The binder covers a surface of helices and an extended loop near the C-terminus of a bacterial DUF433 domain-containing protein.

Target sequence: MGDWQYLVERPHPWRRQLYIKGRKLLASTVWQDMVVNQMSLEEAAENWNLPLAAVEEAIRYCESHQELLKLEAEEERYRLQEQGVSLEPKTTH

Starting nanobody: EVQLLESGGGEVQPGGSLRLSCAASGFTFSSSYMSWYRQAPGKQREWVSTILSDGSTKYAESVKGRFTISRDNAKNTLYLQMSSLRAEDTAVYYCAKILVLWTPGGPIIGAPIYWGQGTLVTVKP

Predicted starting complex, target first:
Amino acid sequence: MGDWQYLVERPHPWRRQLYIKGRKLLASTVWQDMVVNQMSLEEAAENWNLPLAAVEEAIRYCESHQELLKLEAEEERYRLQEQGVSLEPKTTH
Amino acid sequence: EVQLLESGGGEVQPGGSLRLSCAASGFTFSSSYMSWYRQAPGKQREWVSTILSDGSTKYAESVKGRFTISRDNAKNTLYLQMSSLRAEDTAVYYCAKILVLWTPGGPIIGAPIYWGQGTLVTVKP
Repeated sequence: MGDWQYLVERPHPWRRQLYIKGRKLLASTVWQDMVVNQMSLEEAAENWNLPLAAVEEAIRYCESHQELLKLEAEEERYRLQEQGVSLEPKTTH
Repeated sequence: EVQLLESGGGEVQPGGSLRLSCAASGFTFSSSYMSWYRQAPGKQREWVSTILSDGSTKYAESVKGRFTISRDNAKNTLYLQMSSLRAEDTAVYYCAKILVLWTPGGPIIGAPIYWGQGTLVTVKP
């Protein structure tokens, strides 16, 4: 049981989250798309031209790796700020 | 591949108006959070405006009331309507696709992860 049939790590200096196998598409992009647009699995699979099972894996991966995804979103902001980009203010809860 | 291509920049008199466009491809535009940034000569690139996938909008204070961000999901196009232009609005304007991550407390608007090439807006005396 290699645990992901449709997700793969890609080489990156600091990003560790997984991509859809065969694409430069993050699993989190697929998951976010579903959440934001309230898509069914079938709608997401059609939209991305993916097997239903790949969409299901993306959801499962993202739901089980929330802390990693949050850390990497924060890392992206930090690196841009170091480069002198004045970013949109964060929304906190 | 994600591609963003800005257009509509040009030279305009103070008080004038321009509409910028950004043609997007290589991702699902309708679910994306999109922003405009700008960079004046010798200054850091700064956030101007963001539009969320549900159409809600946010603006930097320096442009609020003068600029309007909008989107046309059928055309995969982001817009920035600029009016009451001032000399300090002179800059290269960039379209950006924003990384947004869901957290236990809700979505966090992250950072631009893809940029267009920019379009120059010059406000002349």

The binder's CDR1 and CDR3 loops meet the helices, while its framework and CDR2 lie along target residues G84 to P89. Numbering is sequential along each chain, not by an antibody scheme. All structures and effects come from comparing computed predictions, not from measurement. Each mutant is made from and compared with the reference, the best design so far.

## Mutant 1

The swaps are T50Y, P104S and P112Y. In CDR2, T50 hydrogen-bonds to target E88; in CDR3, P112 rests on target L80 and L87, while P104 has no regular partner. Predicted binding is weaker. No reliable pose emerges, possibly because the tyrosines crowd sites that suit small residues.

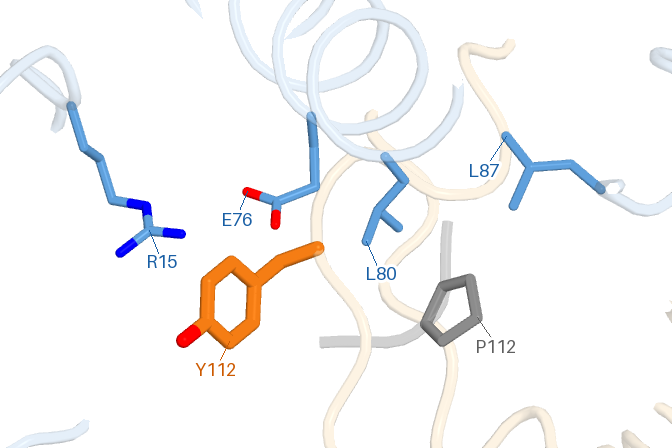
P112Y overlaid on the reference pose near target R15, E76, L80 and L87, with the old side chain gray, the new orange and the target blue. These views use one predicted model apiece and draw its polar contacts as dashes; the discussion ignores those that don't recur across predictions.

## Mutant 2

S31D in CDR1 joins L99D and I109V in CDR3. S31 hydrogen-bonds to target D33, L99 lacks a lasting contact, and I109 grazes target R77 and E88. The mutant comes out far behind in the prediction. Its placement is uncertain, but repulsion between binder D31 and target D33 may contribute.

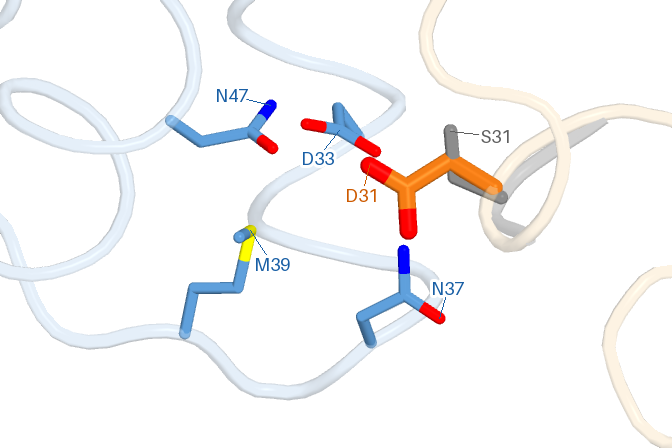
S31D overlaid on the reference pose near target D33, N37, M39 and N47.

## Mutant 3

This mutant combines T28K, L99W and W102H. T28 in CDR1 touches target D33 and W48 and hydrogen-bonds to N47; in CDR3, L99 is unengaged and W102 meets target V35. Predicted binding is essentially unchanged, so the reference stays. Binder W99 reaches target S28, T29, L69 and A73, and H102 adds Q32 and V36, but K28 only leans on N47. Gains and losses may cancel.

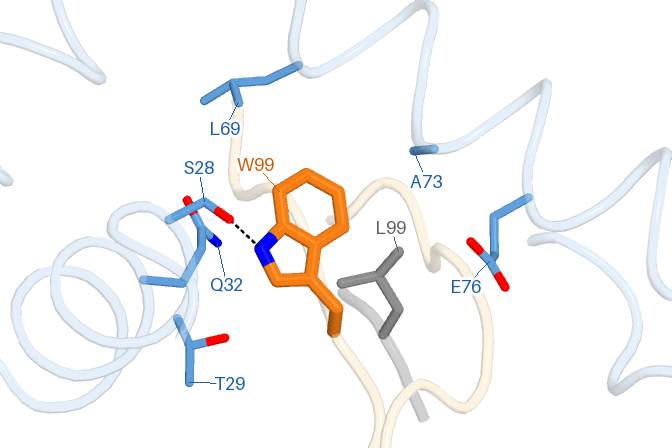
L99W with target S28, T29, Q32, L69, A73 and E76.

## Mutant 4

F29I in CDR1 and I108Q and Y114F in CDR3 replace residues without persistent target contacts. The mutant outperforms in silico and becomes the reference. Q108 merely brushes target T92, as F114 does K24 and L25. The benefit may be indirect: binder S31 trades its hydrogen bond with target D33 for a backbone bond to N37, which binder S53 now also engages.

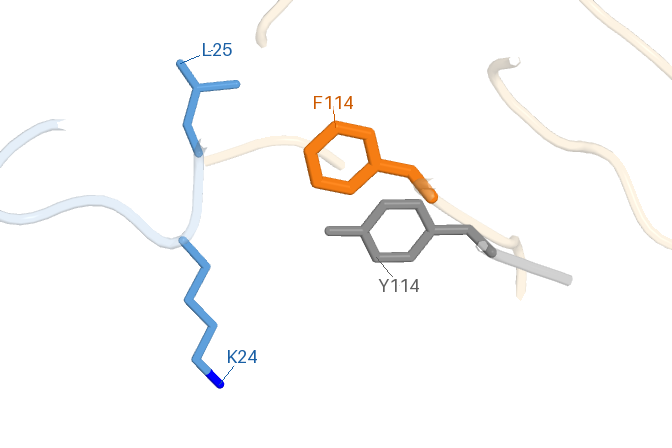
Y114F with target K24 and L25.

## Mutant 5

K97R and L101P alter CDR3, where K97 forms a salt bridge with target D33 and touches W48, and L101 lies against target A73. The pair is predicted to destabilize the complex. No dependable pose is found; arginine may fit poorly, or proline may distort the loop.

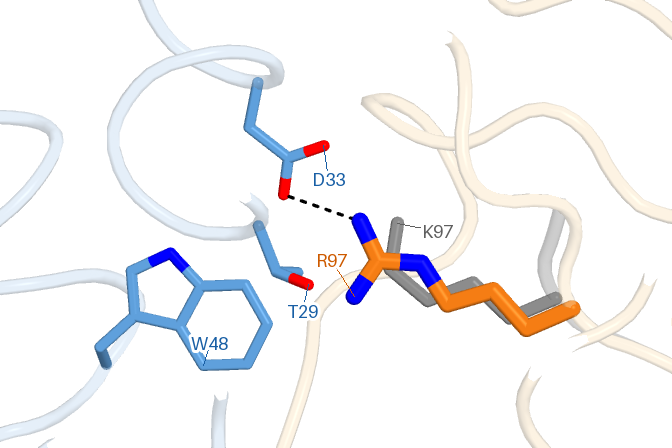
K97R with target T29, D33 and W48.

## Mutant 6

S31L changes the residue whose backbone bonds to target N37, and K58R changes a CDR2 lysine paired with target E88. Predicted binding is stronger, and both swaps are kept. Those interactions survive, and L31 also nestles against target N37 and M39. Added nonpolar contact plausibly helps, although neither swap is tested alone.

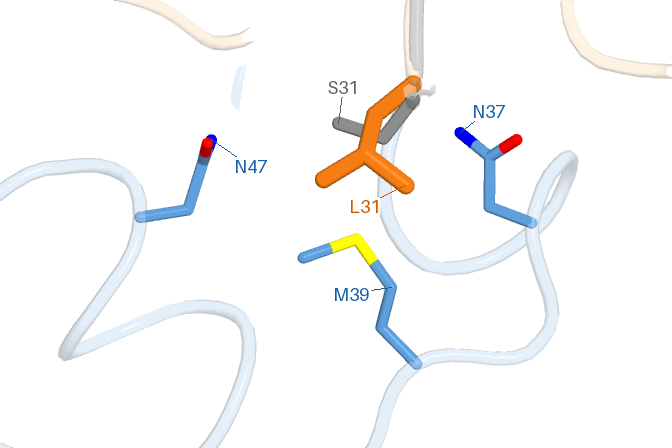
S31L with target N37, M39 and N47.

## Mutant 7

I109P replaces a CDR3 residue lying against target E88. This single swap is predicted to boost binding greatly and is carried forward. Proline keeps that contact, while binder W47, L99 and V100 gain packing against target L87, E76 and Q32, respectively. Proline's restricted backbone may hold the loop in a better-fitting shape, outweighing hydrogen bonds lost by binder Y37 and G110.

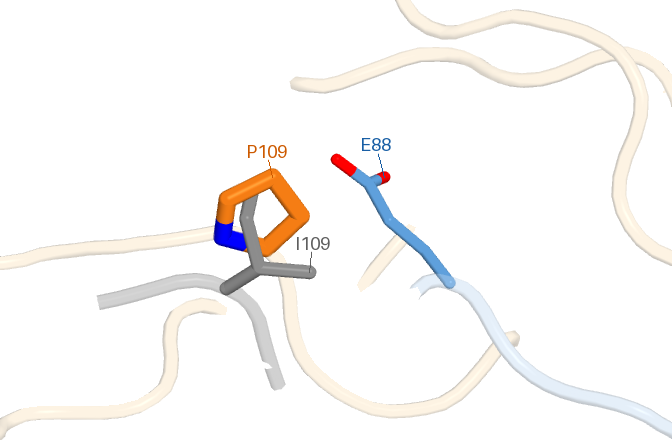
I109P with target E88.

## Mutant 8

Q108S accompanies P109R. In the reference, Q108 touches target K90 and bonds to the T91 backbone, while P109 meets target E88. The mutant underperforms heavily in silico. S108 disengages, and R109 forms a salt bridge with target E74 but sits near the positive R77. Repulsion, lost contacts and a looser loop could each contribute.

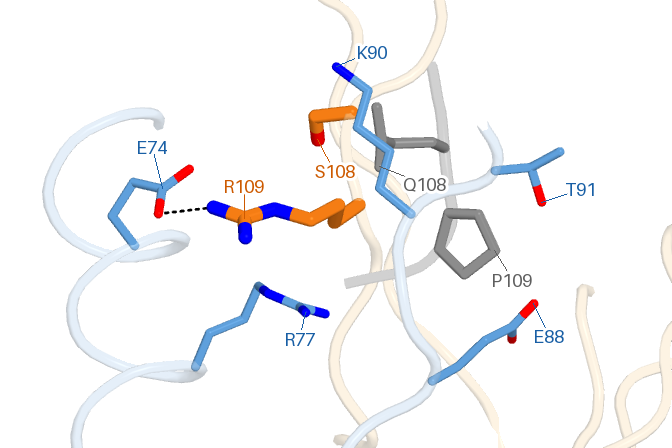
P109R and Q108S with target E74, R77, E88, K90 and T91.

## Mutant 9

S32R in CDR1 and F114T in CDR3 replace residues that only skim target D33 and K24, respectively. Predicted binding is much weaker. Binder R32 pairs with target D33, binder K97 loses that salt bridge, and T114 has no stable partner. The new charge may simply displace a better-placed one.

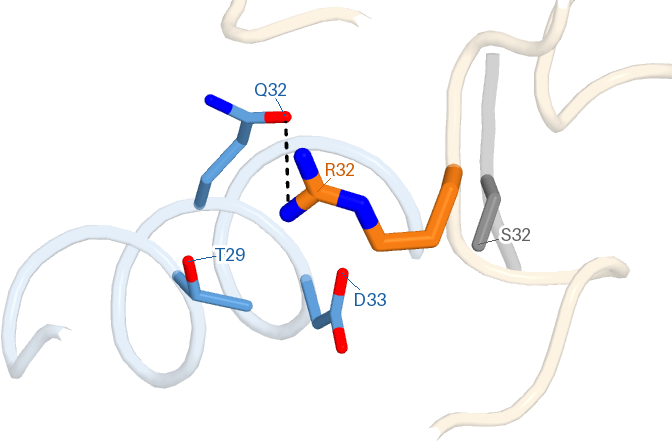
S32R with target T29, Q32 and D33.

## Mutant 10

L31I changes the leucine against target N37 and M39, and P109D the proline against target E88. Together they are predicted to diminish binding sharply. Yet I31 adds target D33 and N47, and D109 forms a salt bridge with target K90. Losing proline may unsettle CDR3, where L99, V100 and L101 each give up earlier packing.

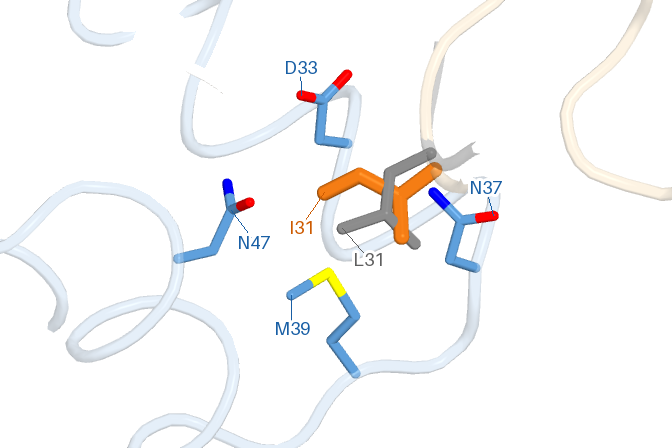
L31I with target D33, N37, M39 and N47.

## Mutant 11

The swaps are L31H, Y33R and L101Y. In CDR1, L31 meets target N37 and M39 and Y33 meets V36; in CDR3, L101 touches target A73, E74 and K90. The mutant comes out behind in the prediction. R33 pairs with target E88 and Y101 hydrogen-bonds to target K90, but H31 leaves M39. The polar gains may not repay this, or the hydrogen bonds lost by binder T28 and W47.

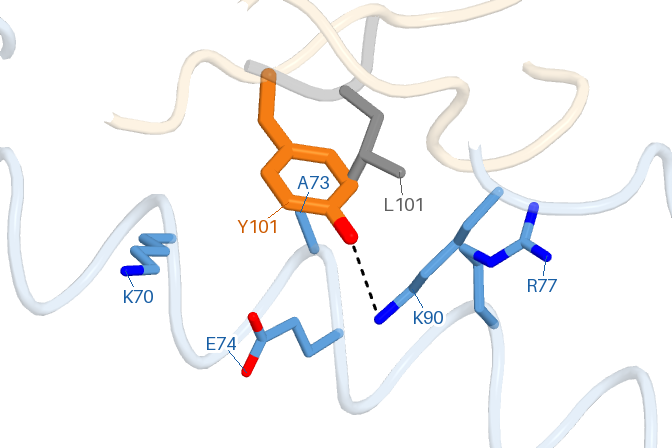
L101Y with target K70, A73, E74, R77 and K90.

## Mutant 12

S32Y, K97N and L99Y come together. S32 grazes target D33, K97 forms a salt bridge with it, and L99 rests on target E76. The combination is predicted to destabilize the complex severely. The pose is unresolved, but asparagine lacks the charge for that bridge, and the tyrosines may add crowding.

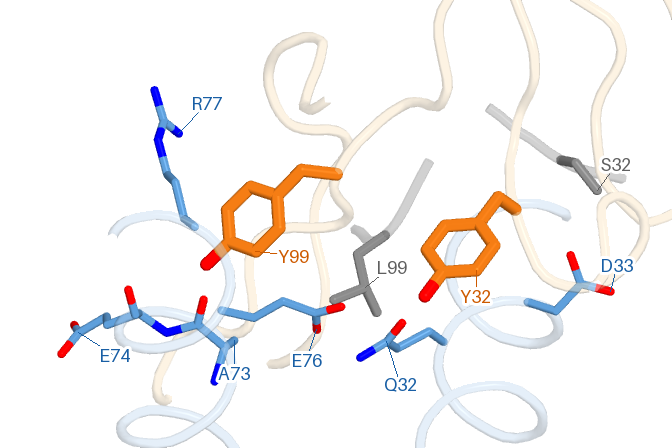
L99Y and S32Y with target Q32, D33, A73, E74, E76 and R77.

## Mutant 13

W102Y shrinks a ring covering target W31, Q32, V35 and V36, while P109L replaces the proline beside target E88. In silico, the mutant underperforms by a wide margin. Y102 retains only W31 and V35, and L109 still meets E88. Reduced helix coverage and a more flexible loop are both plausible causes.

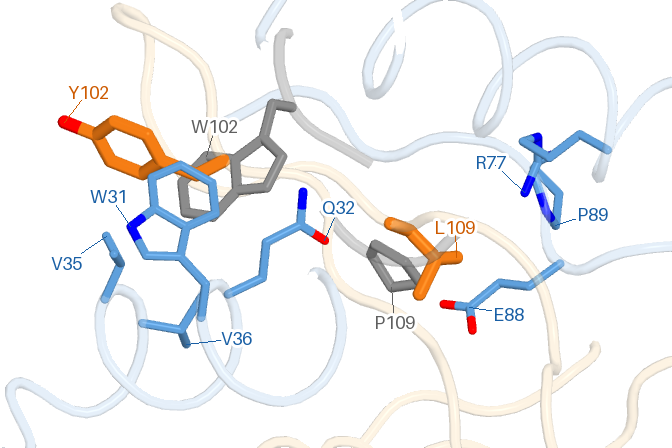
W102Y and P109L with target W31, Q32, V35, V36, R77, E88 and P89.

## Mutant 14

L31D alone replaces the leucine lying on target N37 and M39. Predicted binding is far weaker. The backbone bond to N37 persists, but the side-chain packing disappears, and binder L99 and L101 also lose contacts. A carboxylate probably suits neither the nonpolar M39 nor the nearby acidic D33 of the target.

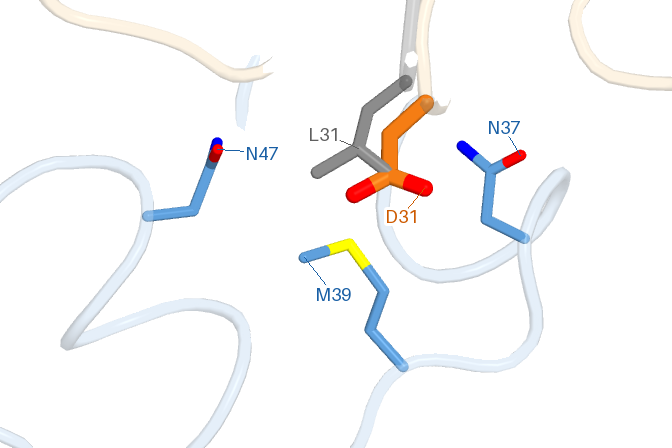
L31D with target N37, M39 and N47.

## Mutant 15

L31D is combined with R58K and Q108T. L31 touches target N37 and M39, R58 pairs with target E88, and Q108 engages target K90 and T91. The prediction puts this mutant far behind. It has no trustworthy pose; L31D could suffice as the cause, leaving the other swaps' effects unknown.

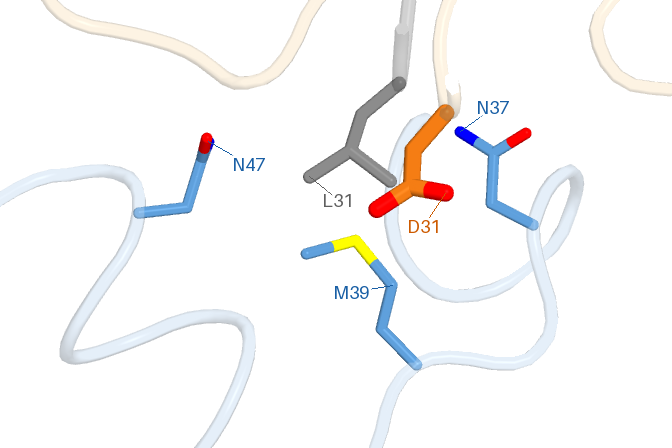
L31D beside target N37, M39 and N47.

## Mutant 16

Here L31D joins V100I and P109I. L31 meets target N37 and M39, and P109 meets target E88; V100 touches target Q32 and V36, bonding to Q32 through its backbone. These swaps are predicted to diminish binding greatly. The binder cannot be placed reliably. Aspartate at 31 and isoleucine at 109 are each disfavored in single-swap comparisons, so V100I cannot be judged.

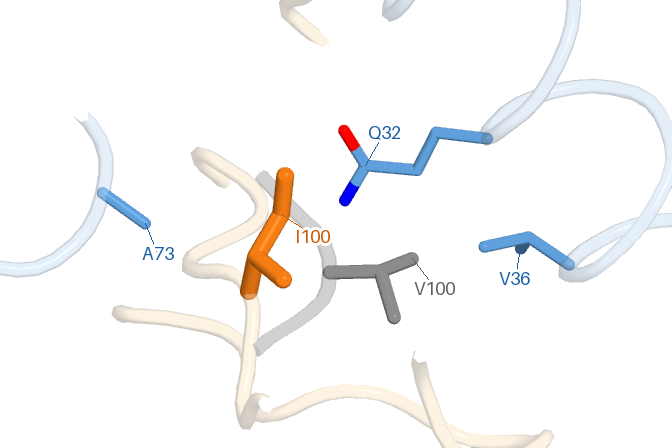
V100I with target Q32, V36 and A73.

## Mutant 17

S35G alters a CDR1 serine that lightly touches target E88, and S53K a CDR2 serine hydrogen-bonded to target N37. Predicted binding is much weaker. G35 is unengaged, while K53 lies against N37 and bonds to its backbone. These local changes do not clearly explain the drop, though contacts lost by binder W47, L99 and V100 suggest a wider shift.

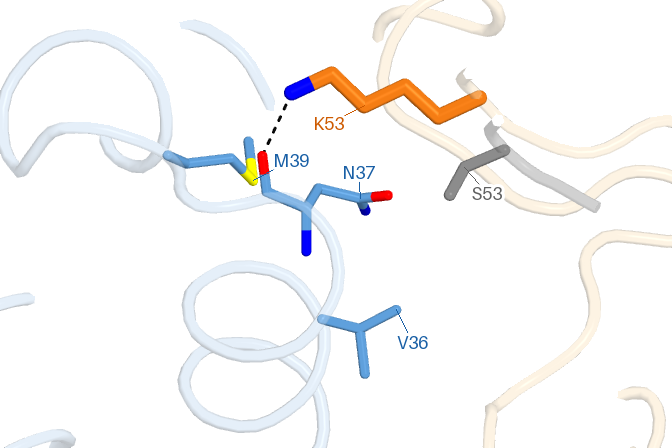
S53K with target V36, N37 and M39.

## What the predictions favor

The best design is mutant 7, which carries F29I, S31L, K58R, I108Q, I109P and Y114F. It comes out far ahead of the start in the prediction, with a confidently modelled interface.

Final sequence: EVQLLESGGGEVQPGGSLRLSCAASGFTISLSYMSWYRQAPGKQREWVSTILSDGSTRYAESVKGRFTISRDNAKNTLYLQMSSLRAEDTAVYYCAKILVLWTPGGPQPGAPIFWGQGTLVTVKP

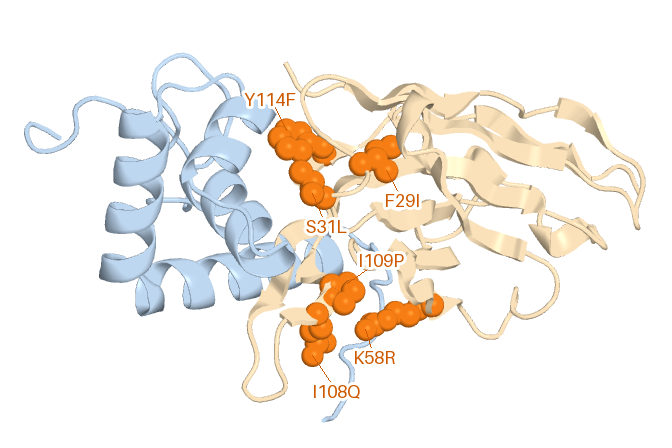
The final complex, with the target pale blue, the binder pale orange and side chains that differ from the start as orange spheres.

Along the target's extended loop, the modelled interface uses binder aromatics Y37 and W47, backbone pairing of binder R45 and W47 with target S86, and polar partners for target E88, notably binder T50 and a positive residue at 58. The framework positions are never varied, so their importance is inferred from structure alone.

On the helices, the predictions favor leucine at binder position 31 against target N37 and M39, small hydrogen-bonding residues at 28 and 53, and lysine at 97 opposite target D33. Nonpolar CDR3 residues L99, V100, L101, W102 and P112 supply packing, while Q108 reaches the target's tail.

The clearest preferences, isolated by single swaps, are for proline at 109 and against aspartate at 31. More tentatively, the predictions disfavor disturbing the K97 salt bridge, placing bulky rings at 50 and 112, and adding salt bridges at the expense of existing packing.